An aspartate in a loop of the target, a nitrogen fixation protein from Pseudomonadota, meets polar and aromatic side chains of the starting nanobody. Beside it lies a small hydrophobic patch on a helix.

Target sequence: MKIGVTSQNLRTITGHASKARSFLMYEWTAEQAVQSVEPLELSMEMSIHAWDKRGDHPLLALDYLITGPCGKSFINQMKQYGVRVRTTDETDPLLAVQQLVAAVVPWAANPVRGA

Starting nanobody: EVQLVESGGGLVQAGGSLGLSCSASGLTISGYVMGWYRQAPGKQREFVARIRDSGRTVYADTVKGRFTISRDNAKNTVYLQMNSLKPEDTAVYYCSSFDIRGGSYWGQGTLVTVSS

Structure prediction before any mutation:
Amino acid sequence: MKIGVTSQNLRTITGHASKARSFLMYEWTAEQAVQSVEPLELSMEMSIHAWDKRGDHPLLALDYLITGPCGKSFINQMKQYGVRVRTTDETDPLLAVQQLVAAVVPWAANPVRGA
Amino acid sequence: EVQLVESGGGLVQAGGSLGLSCSASGLTISGYVMGWYRQAPGKQREFVARIRDSGRTVYADTVKGRFTISRDNAKNTVYLQMNSLKPEDTAVYYCSSFDIRGGSYWGQGTLVTVSS
Repeated sequence: MKIGVTSQNLRTITGHASKARSFLMYEWTAEQAVQSVEPLELSMEMSIHAWDKRGDHPLLALDYLITGPCGKSFINQMKQYGVRVRTTDETDPLLAVQQLVAAVVPWAANPVRGA
Repeated sequence: EVQLVESGGGLVQAGGSLGLSCSASGLTISGYVMGWYRQAPGKQREFVARIRDSGRTVYADTVKGRFTISRDNAKNTVYLQMNSLKPEDTAVYYCSSFDIRGGSYWGQGTLVTVSS
């Protein structure tokens, strides 16, 4: 399971996801739980707002995108691409990712449940 | 060297069915998002279907209910089953792969012609 977090400063969760270019990236597996991976940095032309929509986009590899407040049109657009957007008031990226995993991963498949 | 090779294209009557496959070499598709795009003559390339490493799928509205994408990670292959074909489905069909790191690979395409 692949999770991105909108983070313009690479430390906290930020908003404005359609124009954002910097994302913290995480992978969850039953064997290793949540692991941080290399952050994603997009060119200006590759923000979702500016993207020409002619091919694949690295954010479309995500199962979930966690972000600060964003518009409903962005949420619906990402859903059409198969990416589930979650908005949050949480500022800590790892905490938000762990809360998401606890909410969406089945009990039997989550070895770190209740951590 | 990464290669994606599509096969299964050909001529089919409207209302018929056709199965496409895409064999990958130089990469292991487990961990990648796999997809199909198509391009009709004189038109822009358009999205058809996508399947994640989780098995979760997304379809373009124009093919939903008629096309099925699937993957066999053991055979390093992705498939597109096309049913109830229409003349407007005529296009070159391209296999694609990518991951969260932004690496993107494309096949050279296979022609599907649907006659009325």

All structures and outcomes here are computed, not measured. Numbering runs sequentially along each chain and follows no antibody scheme. Each step changes the binder and is compared with the best design so far.

## Step 1: Ile100

Would passing over lysine in place of Ile100 mean missing a better binder?

No, predicted binding falls sharply. In CDR3, isoleucine rests against the target's Lys2, Met25 and Ala61. Lysine yields no reliable complex, perhaps because it brings charge to a greasy patch beside another lysine.

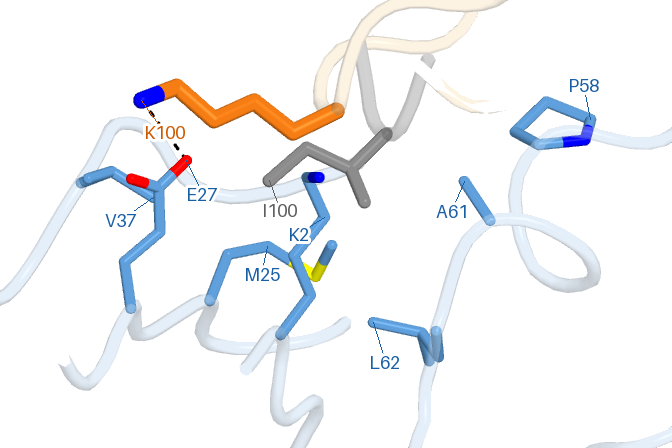
Lysine (orange) in place of Ile100 (gray), with target residues including Lys2, Met25 and Ala61 in blue. Here and below, any dashes link polar atoms that lie close in one sampled model; some don't hold up in repeat predictions, and the text doesn't count them.

## Step 2: Ser54 and Phe98

Do arginine in place of Ser54 and tyrosine in place of Phe98 improve or spoil binding?

They are predicted to spoil it badly, leaving the binder's placement uncertain. Ser54 in CDR2 only grazes target Asp63, while Phe98 in CDR3 nestles against target Asp56, His57, Leu60 and Ala61. An added hydroxyl may fit poorly there, but either change could be responsible.

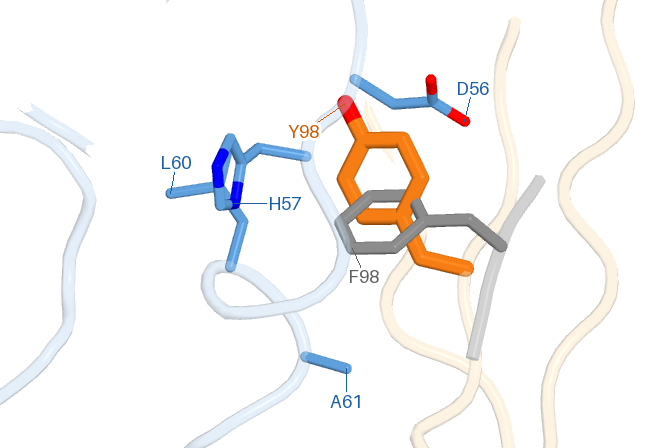
Tyrosine in place of Phe98, with target Asp56, His57, Leu60 and Ala61.

## Step 3: Arg50 and Ile100

What happens with lysine in place of Arg50 and leucine in place of Ile100?

Modelled binding decreases greatly, and no convincing complex emerges. Arg50 in CDR2 forms a salt bridge with target Asp56, which the shorter lysine may not reproduce. Leucine's share is unknown.

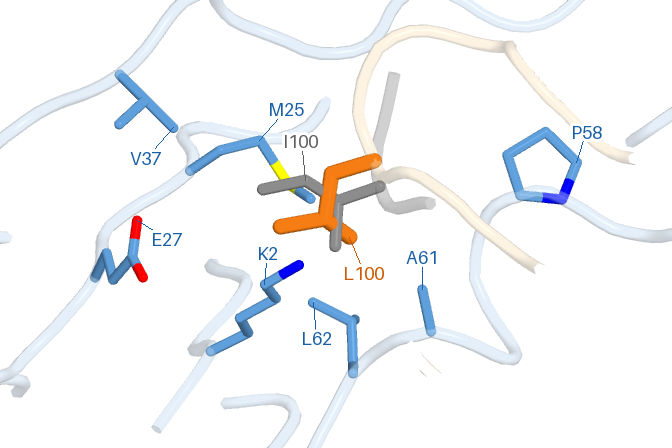
Leucine in place of Ile100, with target Lys2, Met25 and Ala61.

## Step 4: Asp99

With asparagine in place of Asp99, how well does the nanobody bind?

Better, by prediction, and the change is carried forward. This CDR3 aspartate brushes target Pro58 and Ala61. Asparagine makes no lasting contact, but neighbouring Ile100 gains packing against target Pro58. Removing the charge may help the loop settle.

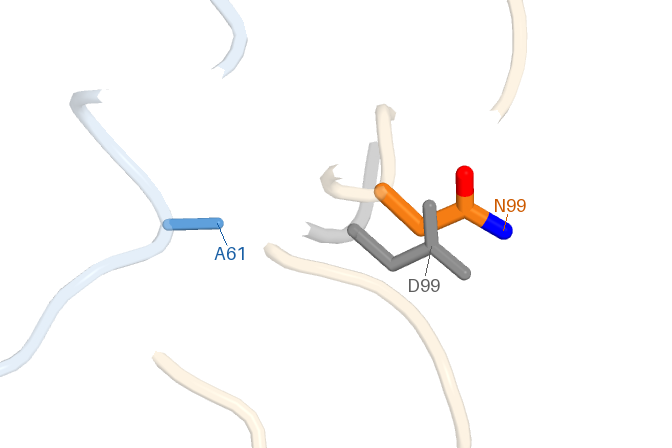
Asparagine in place of Asp99, with target Ala61.

## Step 5: Arg56

Does aspartate in place of Arg56 improve recognition?

No, predicted recognition is about the same, so arginine stays. This CDR2 arginine pairs with target Asp63 but lies against the like-charged target Arg84. Aspartate reverses that arrangement, so the trade may even out. Hydrogen bonds to the target backbone are lost, while binder Asp53 gains a salt bridge to target Lys2.

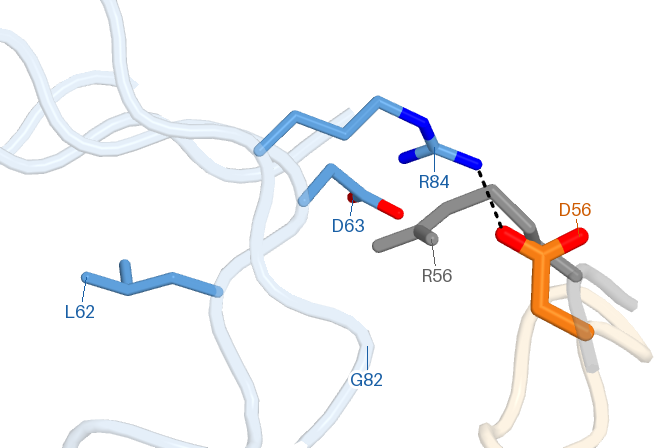
Aspartate in place of Arg56, with target Asp63, Gly82 and Arg84.

## Step 6: Arg50 and Ile100

Do isoleucine in place of Arg50 and tryptophan in place of Ile100 favour or disfavour binding?

They strongly disfavour predicted binding. Position 50 loses its salt bridge to target Asp56 and its hydrogen bond to target Tyr81's backbone. On the target, tryptophan keeps Met25 but trades Leu40, Pro58, Ala61 and Leu62 for Lys2 and Val37. Binder Arg52 and Arg101 also lose hydrogen bonds.

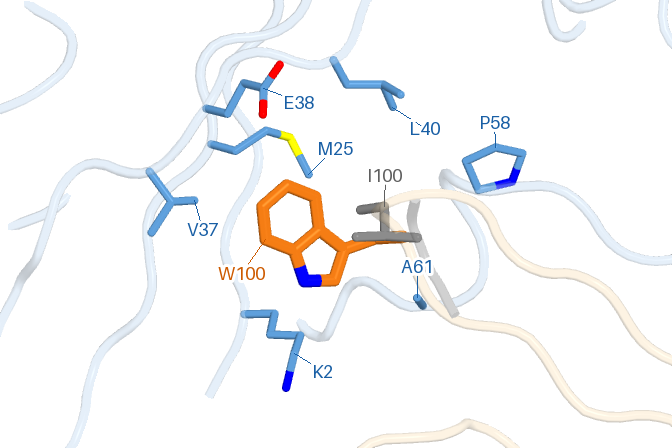
Tryptophan in place of Ile100, with target Lys2, Met25 and Val37.

## Step 7: Arg50

Would skipping isoleucine in place of Arg50, on its own, mean missing a better binder?

No, computed binding declines steeply, with no dependable pose. This change is damaging even without tryptophan, probably because a hydrocarbon side chain cannot pair with target Asp56.

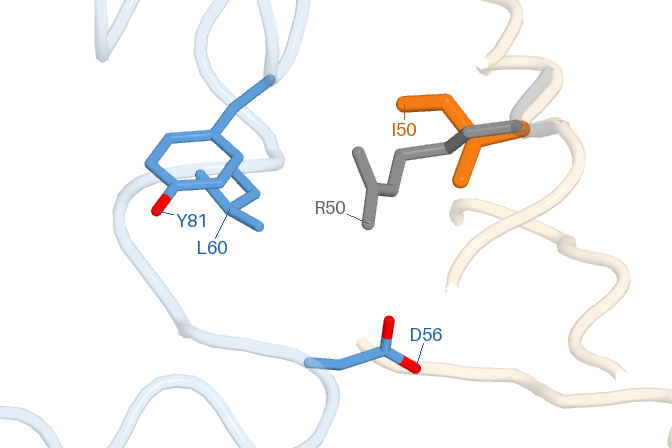
Isoleucine in place of Arg50, laid onto the earlier pose, with target Asp56, Leu60 and Tyr81.

## Step 8: Phe98 and Arg101

Do lysine in place of Phe98 and tyrosine in place of Arg101 help or harm binding?

They are expected to harm it severely, and the binder finds no clear placement. Lysine puts charge where phenylalanine covers target Leu60 and Ala61. Tyrosine replaces a CDR3 arginine that hydrogen-bonds to the backbone of target Glu38 and Pro39. Either could matter.

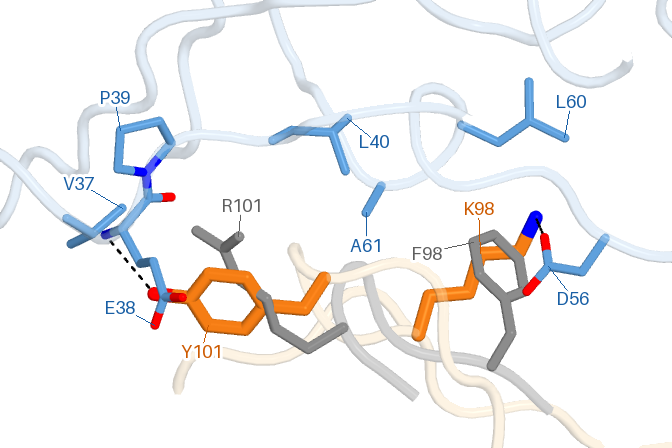
Lysine in place of Phe98 and tyrosine in place of Arg101, with target Glu38, Pro39, Leu60 and Ala61.

## Step 9: Arg52 and Arg56

What happens with histidine in place of Arg52 and serine in place of Arg56?

Predicted binding decreases. Arg52 in CDR2 hydrogen-bonds to the target backbone at Leu60, Leu62, Tyr81 and Gly82. Histidine keeps only the Leu60 bond and leans on target Ala61, while serine gives up the salt bridge to target Asp63. Both may lack the reach.

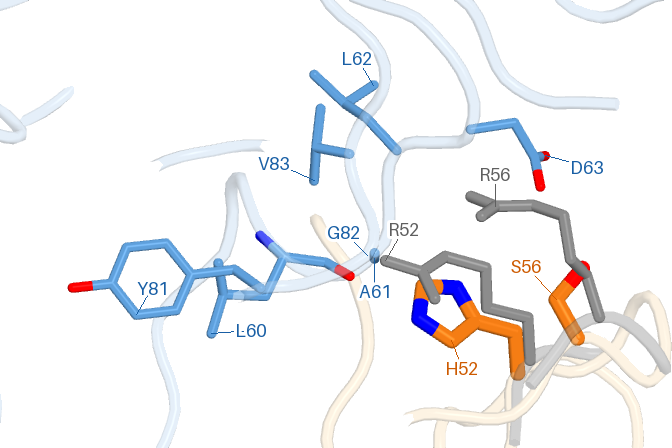
Histidine in place of Arg52 and serine in place of Arg56, with target Leu60, Asp63 and Gly82.

## Step 10: Arg56 and Phe98

How well does the nanobody bind with threonine in place of Arg56 and leucine in place of Phe98?

Less well, as modelled. Threonine loses arginine's hold around target Asp63. Leucine still meets target Asp56, Leu60 and Ala61, but binder Arg50 loses its salt bridge. Neither change can be singled out.

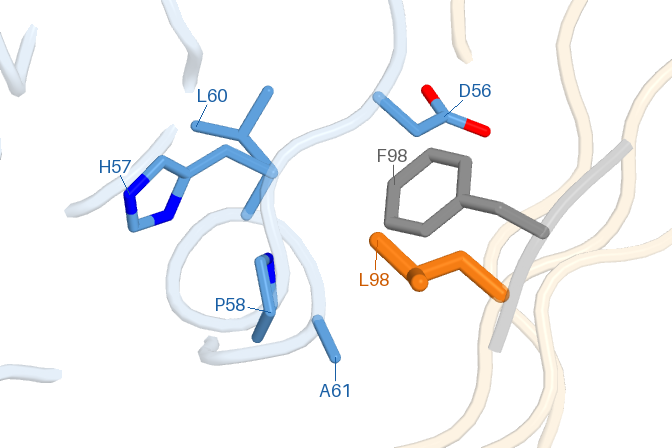
Leucine in place of Phe98, with target Asp56, Leu60 and Ala61.

## Step 11: Arg50 and Ser54

Do lysine in place of Arg50 and alanine in place of Ser54 improve recognition?

No, predicted recognition is far worse, with no trustworthy complex. Serine hardly meets target Asp63, so suspicion falls on lysine, which lacks arginine's forked tip for gripping target Asp56. Its effect is not isolated, however.

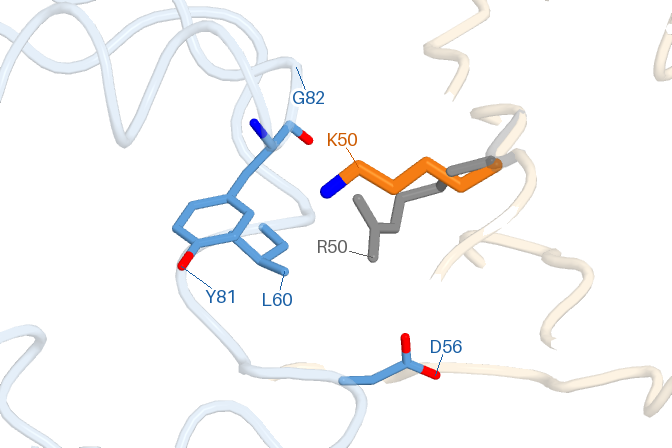
Lysine in place of Arg50, laid onto the earlier pose, with target Asp56 and Tyr81.

## Step 12: Arg50

Does aspartate in place of Arg50 favour or disfavour binding?

It heavily disfavours computed binding and leaves the pose unresolved. Attraction to target Asp56 presumably turns into repulsion.

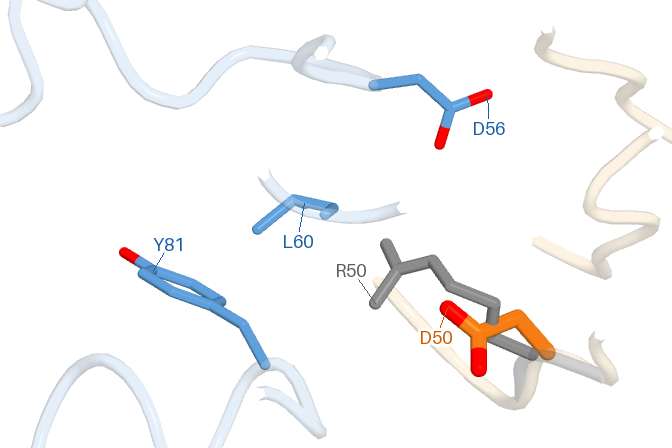
Aspartate in place of Arg50, laid onto the earlier pose, with target Asp56 and Tyr81.

## Step 13: Val58 and Ile100

Would passing over leucine in place of Val58 and methionine in place of Ile100 mean missing a better binder?

Yes, the pair is predicted to bind better, and both are kept. In CDR2, leucine retains valine's contact with target Tyr81 but not Gly82. Flexible methionine lies against target Lys2 and Met25, a narrower footprint than isoleucine's. Binder Arg50 and Arg52 lose hydrogen bonds to target Tyr81, so the contacts do not explain the gain or show which change earns it.

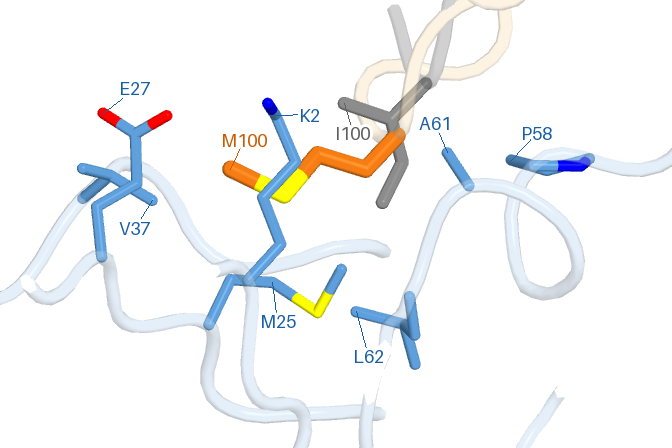
Methionine in place of Ile100, with target Lys2, Met25 and Glu27.

## Step 14: Phe98

Does isoleucine in place of Phe98 improve or spoil binding?

It is predicted to spoil it badly. Isoleucine keeps target Asp56, Leu60 and Ala61 but misses His57, and the binder's framework Tyr37 loses its hydrogen bond to target Gly55. A branched side chain seems a poor substitute for the flat ring.

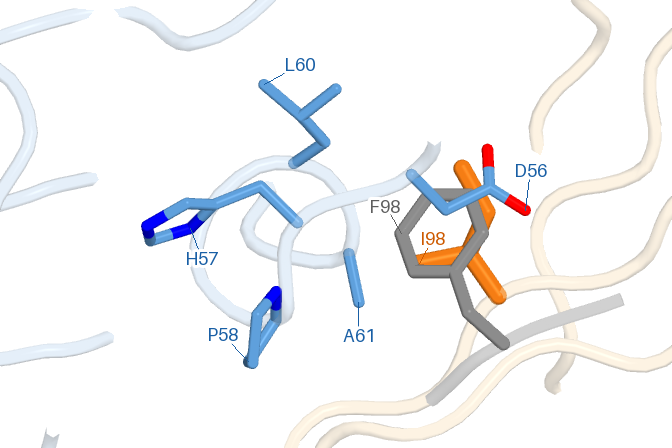
Isoleucine in place of Phe98, with target Asp56, His57, Leu60 and Ala61.

## Step 15: Asp53

What happens with leucine in place of Asp53?

Modelled binding decreases. This CDR2 aspartate forms a salt bridge with target Lys2, which leucine merely skims. The missing charge pair is the likely cost.

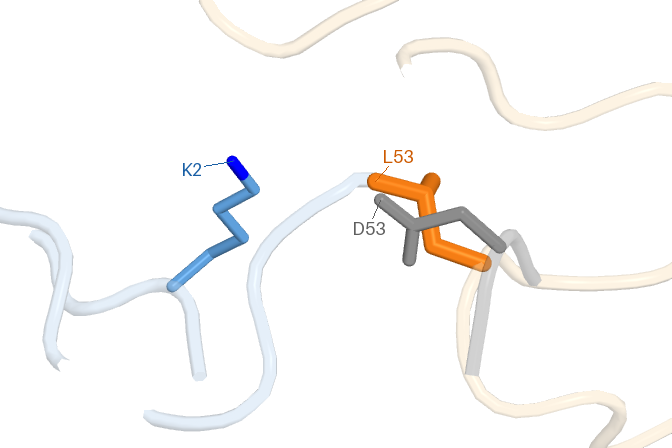
Leucine in place of Asp53, with target Lys2.

## Step 16: Arg52

With glycine in place of Arg52, how well does the nanobody bind?

Less well, by prediction. Hydrogen bonds to the target backbone at Leu60, Ala61, Leu62 and Gly82 vanish, as does binder Arg56's bond to Gly82. This stretch appears to want a long hydrogen-bond donor.

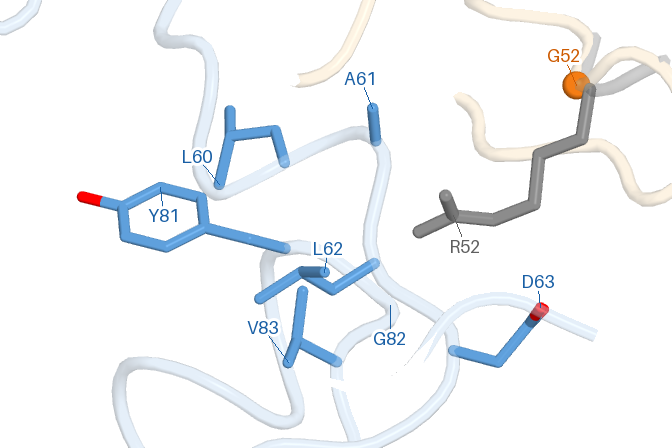
Glycine in place of Arg52, with target Leu60, Ala61, Leu62 and Gly82.

## Step 17: Ser97

Does tyrosine in place of Ser97 improve recognition?

No, computed recognition worsens greatly. Serine in CDR3 only brushes target Asp56, tyrosine makes no lasting contact, and binder Leu58 gains packing against target Gln80. These contacts do not explain the loss, though the bulky ring might distort CDR3.

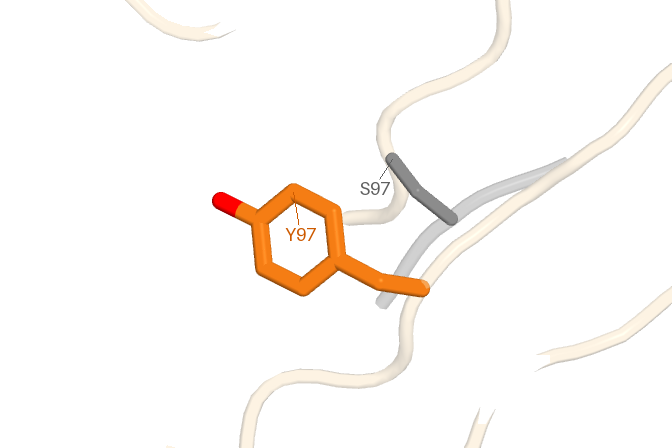
Tyrosine in place of Ser97, with no target residue close enough to draw.

## Step 18: Met100

Does alanine in place of Met100 favour or disfavour binding?

It disfavours predicted binding. Packing against target Lys2 and Met25 gives way to glancing contacts, suggesting that alanine is too short for this patch.

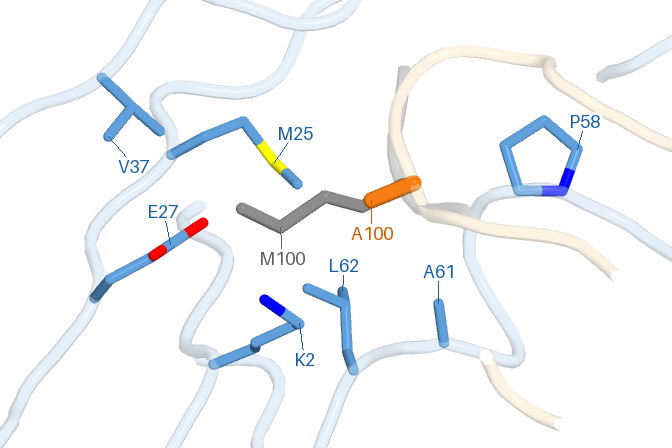
Alanine in place of Met100, with target Lys2, Met25 and Ala61.

## Step 19: Gly103

Would skipping glutamate in place of Gly103 mean missing a better binder?

Yes, predicted binding improves, and the change is kept. Neither residue at this CDR3 position holds a contact with the target. The binder's framework Gln44 gains packing against target Arg54, but the cause of the improvement is unclear.

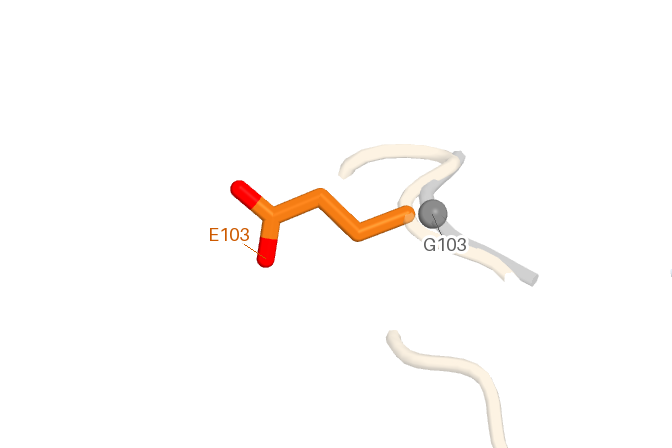
Glutamate in place of Gly103, with no target residue close enough to draw.

## What does this target want?

The best design overall carries Leu58, Asn99, Met100 and Glu103. It is predicted to bind far better than the start, with a confidently modelled interface.

Final sequence: EVQLVESGGGLVQAGGSLGLSCSASGLTISGYVMGWYRQAPGKQREFVARIRDSGRTLYADTVKGRFTISRDNAKNTVYLQMNSLKPEDTAVYYCSSFNMRGESYWGQGTLVTVSS

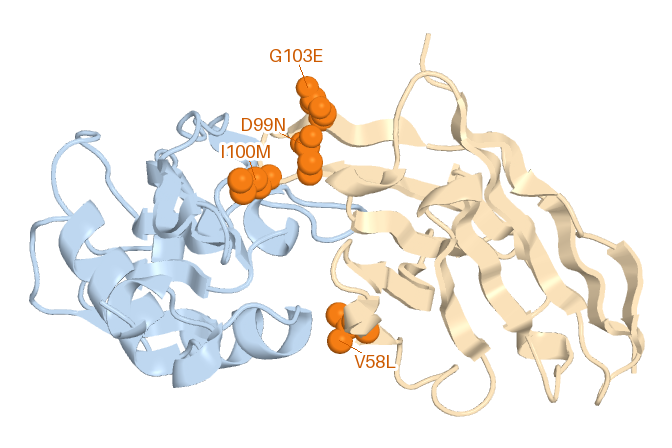
The final complex, with the target pale blue, the binder pale orange and side chains that differ from the start as orange spheres.

The predictions favour a binder that surrounds target Asp56, with Arg50 supplying a salt bridge, Tyr37 and Ser96 supplying hydrogen bonds, and Phe98 extending its ring over target His57, Leu60 and Ala61. They also favour binder Arg52 for reaching the target backbone and binder Asp53 opposite target Lys2. Binder position 56, between opposite target charges, accepts arginine or aspartate.

Binder position 100 suits a sizeable hydrophobic side chain against target Met25, with methionine faring best in the company of Leu58. Asn99 and Glu103 help without steady target contacts, so positions beside the interface deserve attention too.

On the binder, the predictions argue against replacing Arg50 or Phe98, stripping the side chain from position 52, or placing leucine at 53, tyrosine at 97, or lysine or alanine at 100.